# Reading a Binding Site: Mutants of a Minibinder Against an Acyl-CoA Thioester Hydrolase

The target is an acyl-CoA thioester hydrolase from Marinilabiliaceae, possibly one domain of a longer protein. Enzymes of this family split the thioester bond that joins an acyl group to coenzyme A. All structures and binding outcomes here are calculated; none has been tested at the bench.

Target sequence: MRFSDVDGFGHINNGVYNDYYDLGRMYYMRDVLGWLPGDPARDDQLVVVHTETDFFRQIFLGQSIYVLTSVVDLGNRSLKMHQWLIEEGTDQPLSVCKSVMSCFRRSTGTSFPLPDEWRKAINNFETPR

The site combines an edge strand (Ile65 to Thr69), a helix with several tyrosines (Tyr20, Tyr27, Tyr28), and a patch around Phe125 and Arg129. Glu88 and Asp91 add negative charge at one side.

The binder is an 80-residue minibinder, and its starting sequence is the first template.

Starting binder: MDFILKKLLSKLLKNGREWVLIIFEGIKPEEVEEVIKEVVEAIEEAQKKNPNVKIKYSIEVRPYDDGKFGDIFVALLILN

Structure prediction before any mutation:
């Protein structure tokens, strides 16, 4: 985050929210799938193709915040994520992001079916106990 | 900070299986070591109090372009 990401009233702009959501997706994939999205050594990629973000309240510099990230649907060639940016203390959602990630091969520029290994890893994590 | 983090961890542990990114904004370089120490202590205490739950975590420090401040990101995986 740069100083230019904070306006004259101490508000954090909406671009910073998207950066937090990107980090949440990146760390989710690392921790659940065991690899980082966008690794240039991999031909098999998982890329964001759609996002919808709602902003309910502005974030001020110095707030305690956290991001929840969950995969809510597994399609044939894609998956859907829901993420929430939440203010600690009040537990009020500051923002929600709904996104779609698609399986995409760098070498061909085409989609491919979500690998069974990825599907199993995500289901194992997301299944209630 | 320490009190607030412990309260958040306690709540997240009640929710069962969670993946969370905790963000500490605007941290001065001289404060980074203390913040990390407090985070690690809070997580270890939470793990001790909840021996049936597995907590995995990582901590990343990202300086701002100005070099005067930075963010600390804590990726937290709770396996109930």
């Amino acid at each position: 985050m740069r100083f230019s990401d904070v306006d004259g009233f101490g508000h954090i702009n909406n671009g910073v929210y998207n950066d937090y959501y990107d980090l949440g997706r990146m760390y989710y994939m690392r921790d659940v799938l065991g690899w980082l999205p966008g690794d240039p050594a991999r031909d098999d990629q998982l890329v964001v193709v759609h996002t919808e973000t709602d902003f309910f309240r502005q974030i001020f510099l110095g707030q305690s915040i956290y991001v929840l990230t969950s995969v809510v649907d597994l399609g044939n060639r894609s998956l859907k994520m829901h993420q929430w940016l939440i203010e600690e203390g009040t537990d009020q959602p500051l923002s929600v992001c709904k996104s779609v990630m698609s399986c995409f091969r760098r070498s061909t520029g085409t989609s491919f079916p979500l690998p069974d290994e990825w599907r199993k890893a995500i289901n194992n994590f997301e299944t209630p106990r | 900070m320490d009190f607030i983090l412990k309260k958040l961890l306690s709540k997240l542990l009640k929710n069962g299986r969670e993946w969370v990114l905790i963000i500490f904004e605007g941290i001065k370089p001289e404060e980074v070591e203390e913040v990390i120490k407090e985070v690690v202590e809070a997580i270890e205490e939470a793990q001790k109090k909840n021996p049936n739950v597995k907590i995995k975590y990582s901590i990343e420090v990202r300086p701002y372009d100005d070099g005067k401040f930075g963010d600390i990101f804590v990726a937290l995986l709770i396996l109930n």

In the starting model, binder strand 1 (Trp19 to Glu25) pairs with the target's edge strand. Helix 1 lies near target Glu88 and Asp91, while strand 3 faces the tyrosine helix and Phe125. Each mutant below is compared with the template of the moment, which is replaced only when a mutant beats it.

## 1. V20P

If V20P were adopted, would it be worth keeping for binding purposes? Binder Val20 sits in strand 1 and packs on target Tyr66 and Leu68.

Result: No, predicted binding declines sharply, and the template stays. The model no longer places Pro20 reliably. Proline lacks the backbone N-H that strands use for pairing, so the change probably disturbs strand 1.

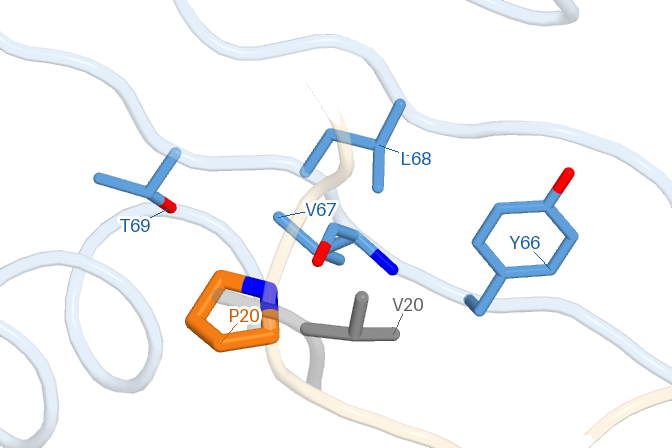
Close-up of V20P laid onto the template's pose, with the old side chain gray, the new one orange, and target residues Tyr66, Val67, Leu68 and Thr69 blue. The close-ups each come from a single predicted structure, whose polar contacts are dashed; the discussion ignores those that don't recur across predictions.

## 2. E60Q

Should E60Q be avoided? Binder Glu60, in strand 2, hydrogen-bonds to target Tyr27.

Result: Not necessarily; the change is predicted to be neutral, and the template stays. Gln60 only grazes Tyr27, while binder Arg62 gains a salt bridge with target Asp19. The original hydrogen bond probably contributes little.

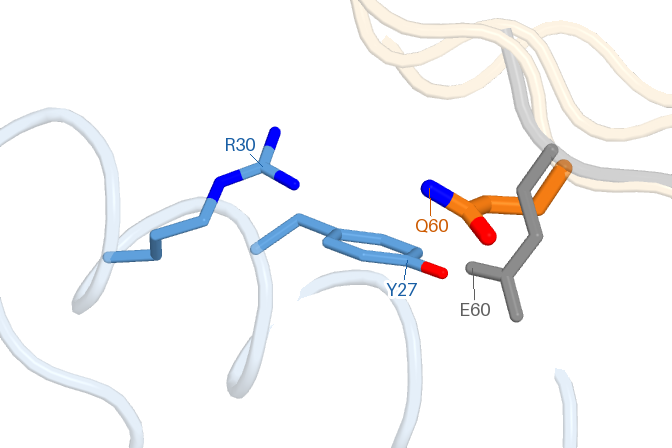
Close-up of E60Q with target residues Tyr27 and Arg30.

## 3. L12M, I22M and N80Y

Do L12M, I22M and N80Y together compromise recognition of the target? Leu12, in helix 1, lightly touches target Leu68, and Ile22, in strand 1, lightly touches Ile65 and Tyr66. Asn80, at the chain's end, uses its backbone to hydrogen-bond to Arg129.

Result: Yes, predicted recognition is badly compromised, and the template stays. None of the three new residues has a dependable modelled position. The modest original contacts don't explain so large a drop, and the changes cannot be separated.

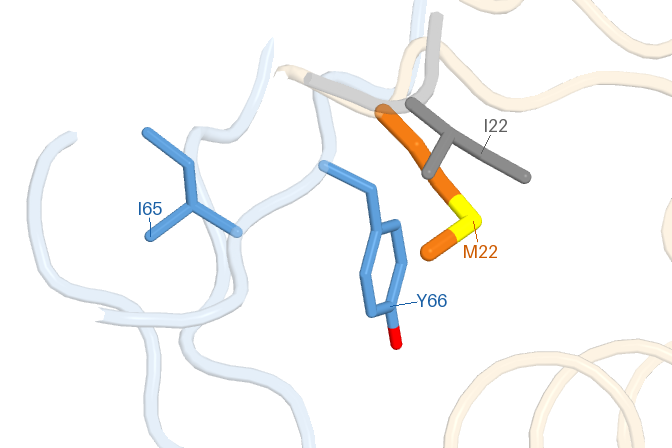
Close-up of I22M laid onto the template's pose, with target residues Ile65 and Tyr66.

## 4. R17L, E25Y and D65Q

If R17L, E25Y and D65Q were adopted, would they be worth keeping for binding purposes? Loop residue Arg17 packs on target Phe125 but lies near the like-charged Arg129. Glu25, in strand 1, packs on Met1 and hydrogen-bonds to Tyr20. Asp65, in a loop, forms a salt bridge with Arg2.

Result: No, predicted binding falls steeply, and the template stays. The new contacts cannot be read with confidence. Uncharged Gln65 cannot keep the salt bridge with Arg2, which may contribute, but no single change can be blamed.

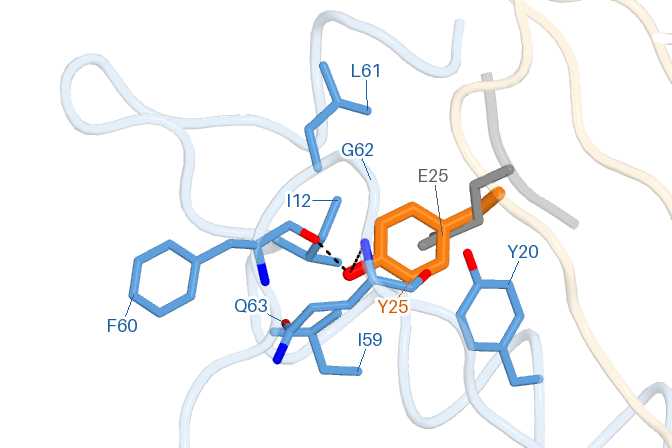
Close-up of E25Y with target residues Ile12, Tyr20, Ile59, Phe60, Leu61, Gly62 and Gln63.

## 5. R17H, E60K and R62P

Should R17H, E60K and R62P be avoided as a set? Arg17 packs on target Phe125, Glu60 hydrogen-bonds to Tyr27, and Arg62, also in strand 2, lightly touches Leu23, Met26 and Tyr27.

Result: Yes, binding is predicted to drop, though not as steeply as in the previous mutant. The template stays. No reliable new contacts emerge. Proline at position 62 may disrupt strand 2, but its share of the loss is unknown.

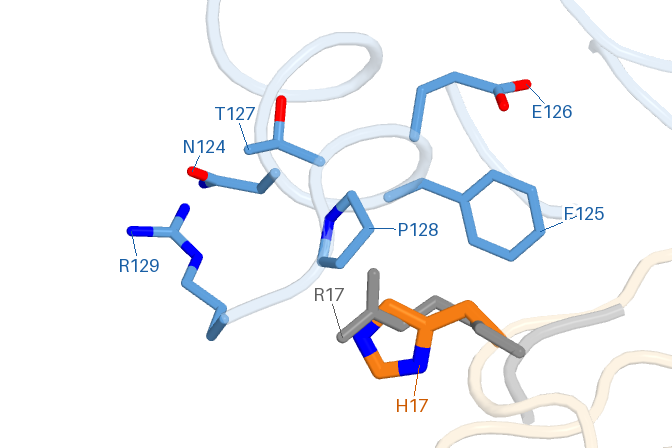
Close-up of R17H with target residues Asn124, Phe125, Glu126, Thr127, Pro128 and Arg129.

## 6. K11E, R62L and L79V

Do K11E, R62L and L79V compromise recognition of the target? Lys11, in helix 1, makes a salt bridge with target Asp91. Arg62 has only light contacts, and Leu79, in strand 3, packs on Phe125.

Result: Yes, predicted recognition suffers heavily, and the template stays. The new side chains have no trustworthy placement. Glu11 would put a negative charge where Lys11 met negative Asp91, a likely contributor, though the other changes may matter too.

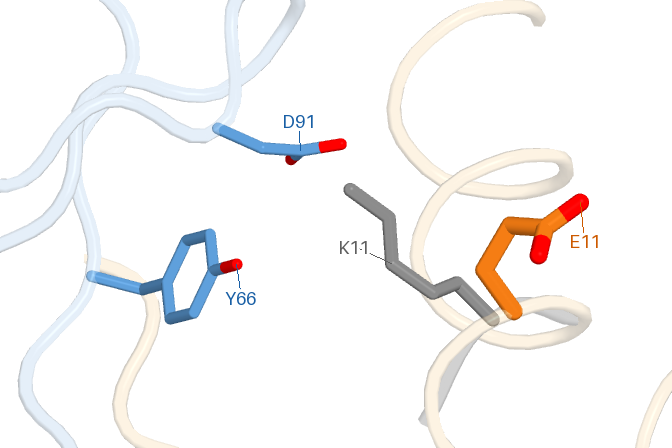
Close-up of K11E laid onto the template's pose, with target residues Tyr66 and Asp91.

## 7. E25R

If E25R were adopted, would it be worth keeping for binding purposes? Glu25, in strand 1, packs on target Met1 and hydrogen-bonds to Tyr20.

Result: Yes, binding is predicted to improve greatly, and this mutant becomes the template. Arg25 keeps a hydrogen bond to Tyr20, packs on Tyr20, Ile59 and Gln63, and its side chain reaches the backbone of Phe60. Its own backbone pairs with Gly62 and Gln63. Arginine's long, polar side chain probably suits this mix of ring and exposed backbone, outweighing packing lost by binder Lys11, Tyr64 and Asp65.

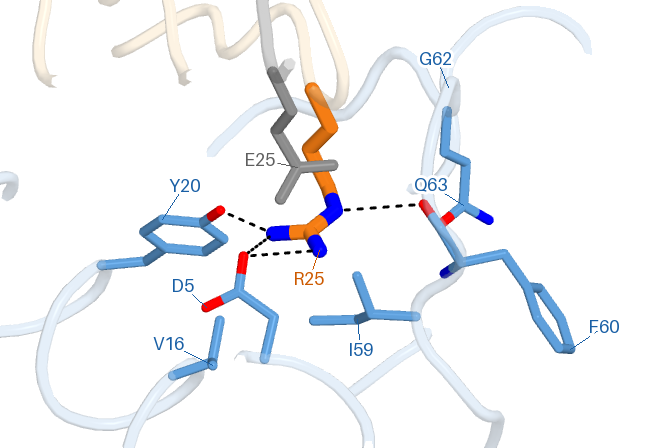
Close-up of E25R with target residues Asp5, Val16, Tyr20, Ile59, Phe60, Gly62 and Gln63.

## 8. I4M, L21I and N80L

Should I4M, L21I and N80L be avoided? In the new template, helix residue Ile4 packs on target Glu88. Leu21, in strand 1, packs on Leu23 and Val67 and pairs with Val67 through its backbone. Asn80 just reaches Arg129.

Result: Yes, predicted binding drops by a large margin, and the template stays. Yet Met4 still packs on Glu88, Ile21 keeps its contacts and adds Tyr27, and Leu80 still grazes Arg129. These contacts don't explain the loss.

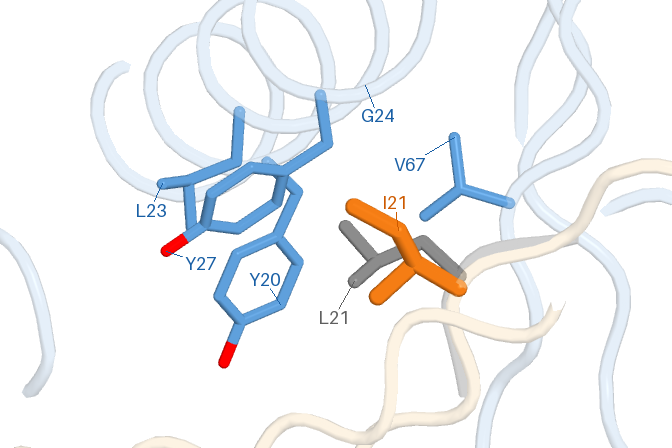
Close-up of L21I with target residues Tyr20, Leu23, Gly24, Tyr27 and Val67.

## 9. S58E

Does S58E compromise recognition of the target? Ser58, in strand 2, hydrogen-bonds to target Arg30.

Result: Yes, predicted recognition is severely compromised, and the template stays. Glu58 does form a salt bridge with Arg30, as opposite charges should. Meanwhile, binder Arg17 loses its side-chain hydrogen bonds to the backbone of Asn124, Phe125 and Thr127. That loss may contribute, but the contacts don't settle the cause.

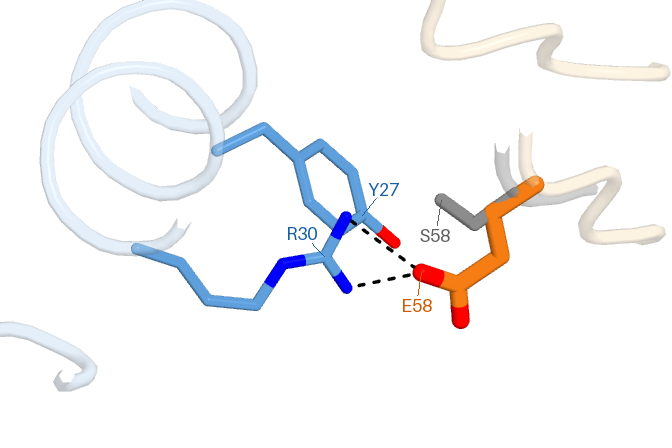
Close-up of S58E with target residues Tyr27 and Arg30.

## 10. L8V, R17K and E18I

If L8V, R17K and E18I were adopted, would they be worth keeping for binding purposes? Leu8, in helix 1, packs on target Tyr66 and Glu88. Arg17 packs on Phe125 and Arg129 and hydrogen-bonds to the backbone of Asn124, Phe125 and Thr127. Its loop neighbor Glu18 lightly touches Phe125.

Result: No, binding is predicted to decline greatly, and the template stays. Val8 loses steady contact, Lys17 keeps only the hydrogen bond to Asn124, and Ile18 gains packing on Leu68. Valine's shorter side chain may leave a gap at position 8, but the three effects remain entangled.

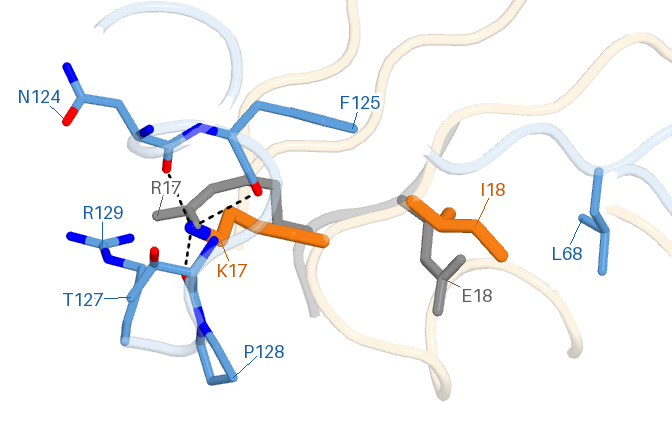
Close-up of R17K and E18I with target residues Leu68, Asn124, Phe125, Thr127, Pro128 and Arg129.

## 11. R17K, F24R and G26K

Should R17K, F24R and G26K be avoided? Arg17 has the contacts just described. In strand 1, Phe24 lightly touches target Gln63 and Ser64, and Gly26 lightly touches Leu61 and Gly62.

Result: No, the set is predicted to boost binding, and this mutant becomes the template. The binder shifts on the target. Arg24 packs on Tyr20 and Ile65, hydrogen-bonds to Tyr20 and the backbone of Gln63, and pairs with Ile65 through its backbone. Lys26 packs on Leu61 and Gly62, while Lys17 has no steady contact. Elsewhere, Glu18 gains a salt bridge with Arg129 and packing on Phe125, and Trp19 moves from Gly24, Tyr27 and Tyr28 to Leu68. Arg24 can form side-chain hydrogen bonds that phenylalanine cannot, a plausible part of the gain, but the credit belongs to the set.

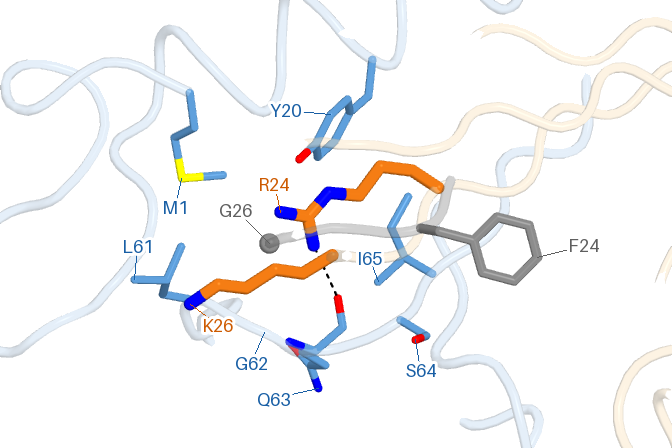
Close-up of F24R and G26K with target residues Met1, Tyr20, Leu61, Gly62, Gln63, Ser64 and Ile65.

## 12. L77N

Does L77N compromise recognition of the target? Leu77, in strand 3, packs on target Asp31 and Phe125.

Result: Yes, predicted recognition is strongly compromised, and the template stays. Asn77 hardly meets either residue, and the binder shifts. Glu18 loses Phe125, Trp19 loses Leu68 and Val20 loses Tyr27, despite a few new contacts in helix 1 and at Lys17. Polar asparagine is probably a poor substitute for leucine beside the aromatic Phe125.

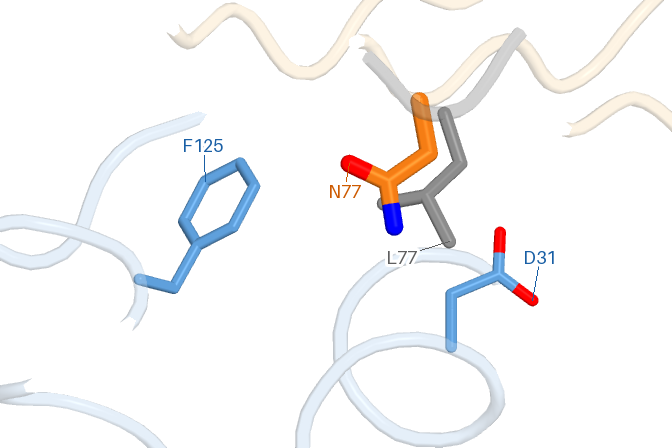
Close-up of L77N with target residues Asp31 and Phe125.

## 13. I4A, E18K and L77N

If I4A, E18K and L77N were adopted, would they be worth keeping for binding purposes? Ile4 packs on target Glu88, Glu18 packs on Phe125 and forms a salt bridge with Arg129, and Leu77 packs on Asp31 and Phe125.

Result: No, predicted binding falls a long way, and the template stays. Ala4 scarcely reaches Glu88, and Asn77 keeps only Phe125. Lys18 hydrogen-bonds to the backbone of Phe125 and Thr127 but sits near like-charged Arg129. L77N alone already carries a large predicted penalty, so it probably accounts for some of this one.

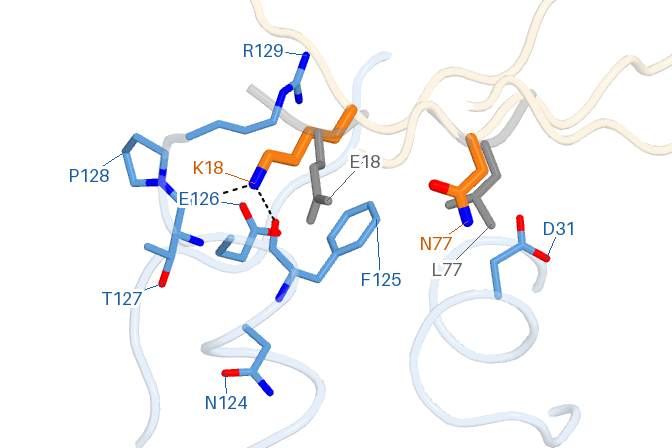
Close-up of E18K and L77N with target residues Asp31, Asn124, Phe125, Glu126, Thr127, Pro128 and Arg129.

## 14. I23L, E60N and Y64F

Should I23L, E60N and Y64F be avoided? Ile23, in strand 1, packs on target Tyr66. Glu60 barely meets Tyr27, and loop residue Tyr64 packs on Met1.

Result: Yes, binding is predicted to drop substantially, and the template stays. The new residues cannot be positioned confidently. All three changes are modest in size, and the contacts offer no clear explanation.

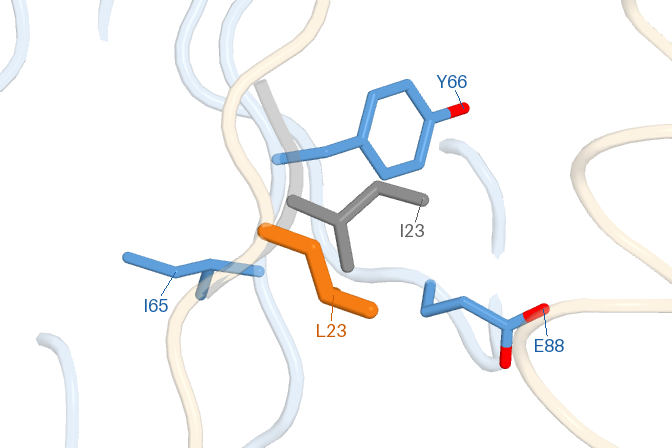
Close-up of I23L with target residues Ile65, Tyr66 and Glu88.

## 15. L5F, W19N and I22V

Do L5F, W19N and I22V compromise recognition of the target? Leu5, in helix 1, has no steady target contact. Trp19 packs on Leu68, while Ile22 packs on Tyr27 and Val67 and pairs with Val67 through its backbone.

Result: Yes, recognition is predicted to be clearly worse, and the template stays. Phe5 still finds no steady partner, Asn19 only brushes Phe125, and Val22 keeps its backbone pairing but loses packing on Val67. Swapping a large aromatic residue for small, polar asparagine probably costs apolar contact, though the set hides its exact share.

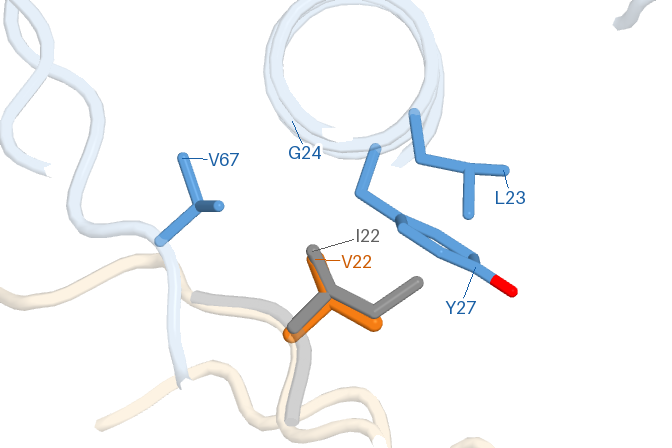
Close-up of I22V with target residues Leu23, Gly24, Tyr27 and Val67.

## 16. I4V, R24K and A75N

If I4V, R24K and A75N were adopted, would they be worth keeping for binding purposes? Ile4 packs on target Glu88, and Ala75, in strand 3, packs on Tyr27. Arg24 packs on Tyr20 and Ile65, hydrogen-bonds to Tyr20 and the backbone of Gln63, and pairs with Ile65.

Result: No, predicted binding declines steeply, and the template stays. Val4 and Asn75 keep their partners, but Lys24 trades its previous contacts for a salt bridge with Glu88. The binder shifts, and Glu18 loses Phe125 and Arg129. Lysine has fewer hydrogen-bonding groups than arginine, which may matter here, but the changes were made together.

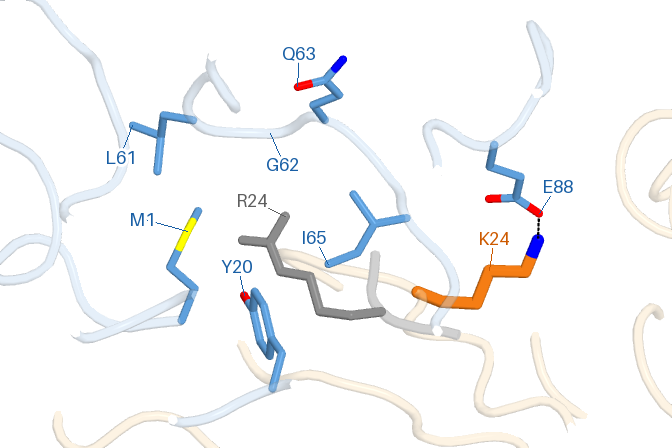
Close-up of R24K with target residues Met1, Tyr20, Leu61, Gln63, Ile65, Glu88 and Gly62.

## The best design

The best design is the mutant from question 11. It carries E25R, R17K, F24R and G26K, and its predicted binding is far better than the starting design's.

Final binder: MDFILKKLLSKLLKNGKEWVLIIRRKIKPEEVEEVIKEVVEAIEEAQKKNPNVKIKYSIEVRPYDDGKFGDIFVALLILN

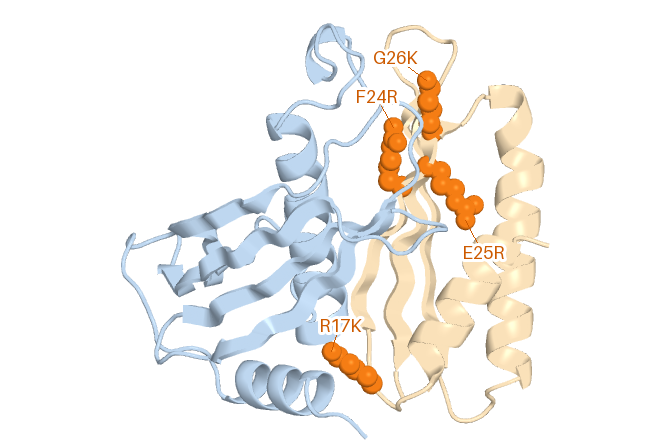
The whole final complex, with the target pale blue, the binder pale orange, and side chains that differ from the start shown as orange spheres.

## What this target wants from a binder

The predictions favor a binder whose strand 1 pairs cleanly with the target's edge strand. In the final model, Val20, Ile22 and Arg24 pair through their backbones with Thr69, Val67 and Ile65. Proline at position 20 is the change to avoid most clearly here.

Arginine is favored at position 25, where it brings a large gain on its own. In the final, shifted pose it forms a salt bridge with target Glu88, while Arg24 takes over the contacts with Tyr20 and Gln63. Arginine at 24 looks useful and lysine less so, but both were tried only in sets.

Near Phe125, position 77 needs an apolar side chain: asparagine is costly alone and appears again in a poor set. A large aromatic residue at 19, beside Leu68, also seems sensible, with less certainty.

Charge should complement the target: Lys11 faces Asp91, and Glu18 faces Arg129. Reversing either occurs only in losing sets, so this remains a reasonable guess. A new salt bridge is no guarantee, as S58E shows. Position 60 tolerates glutamine, and position 17 can hold a lysine without steady contact in the best design.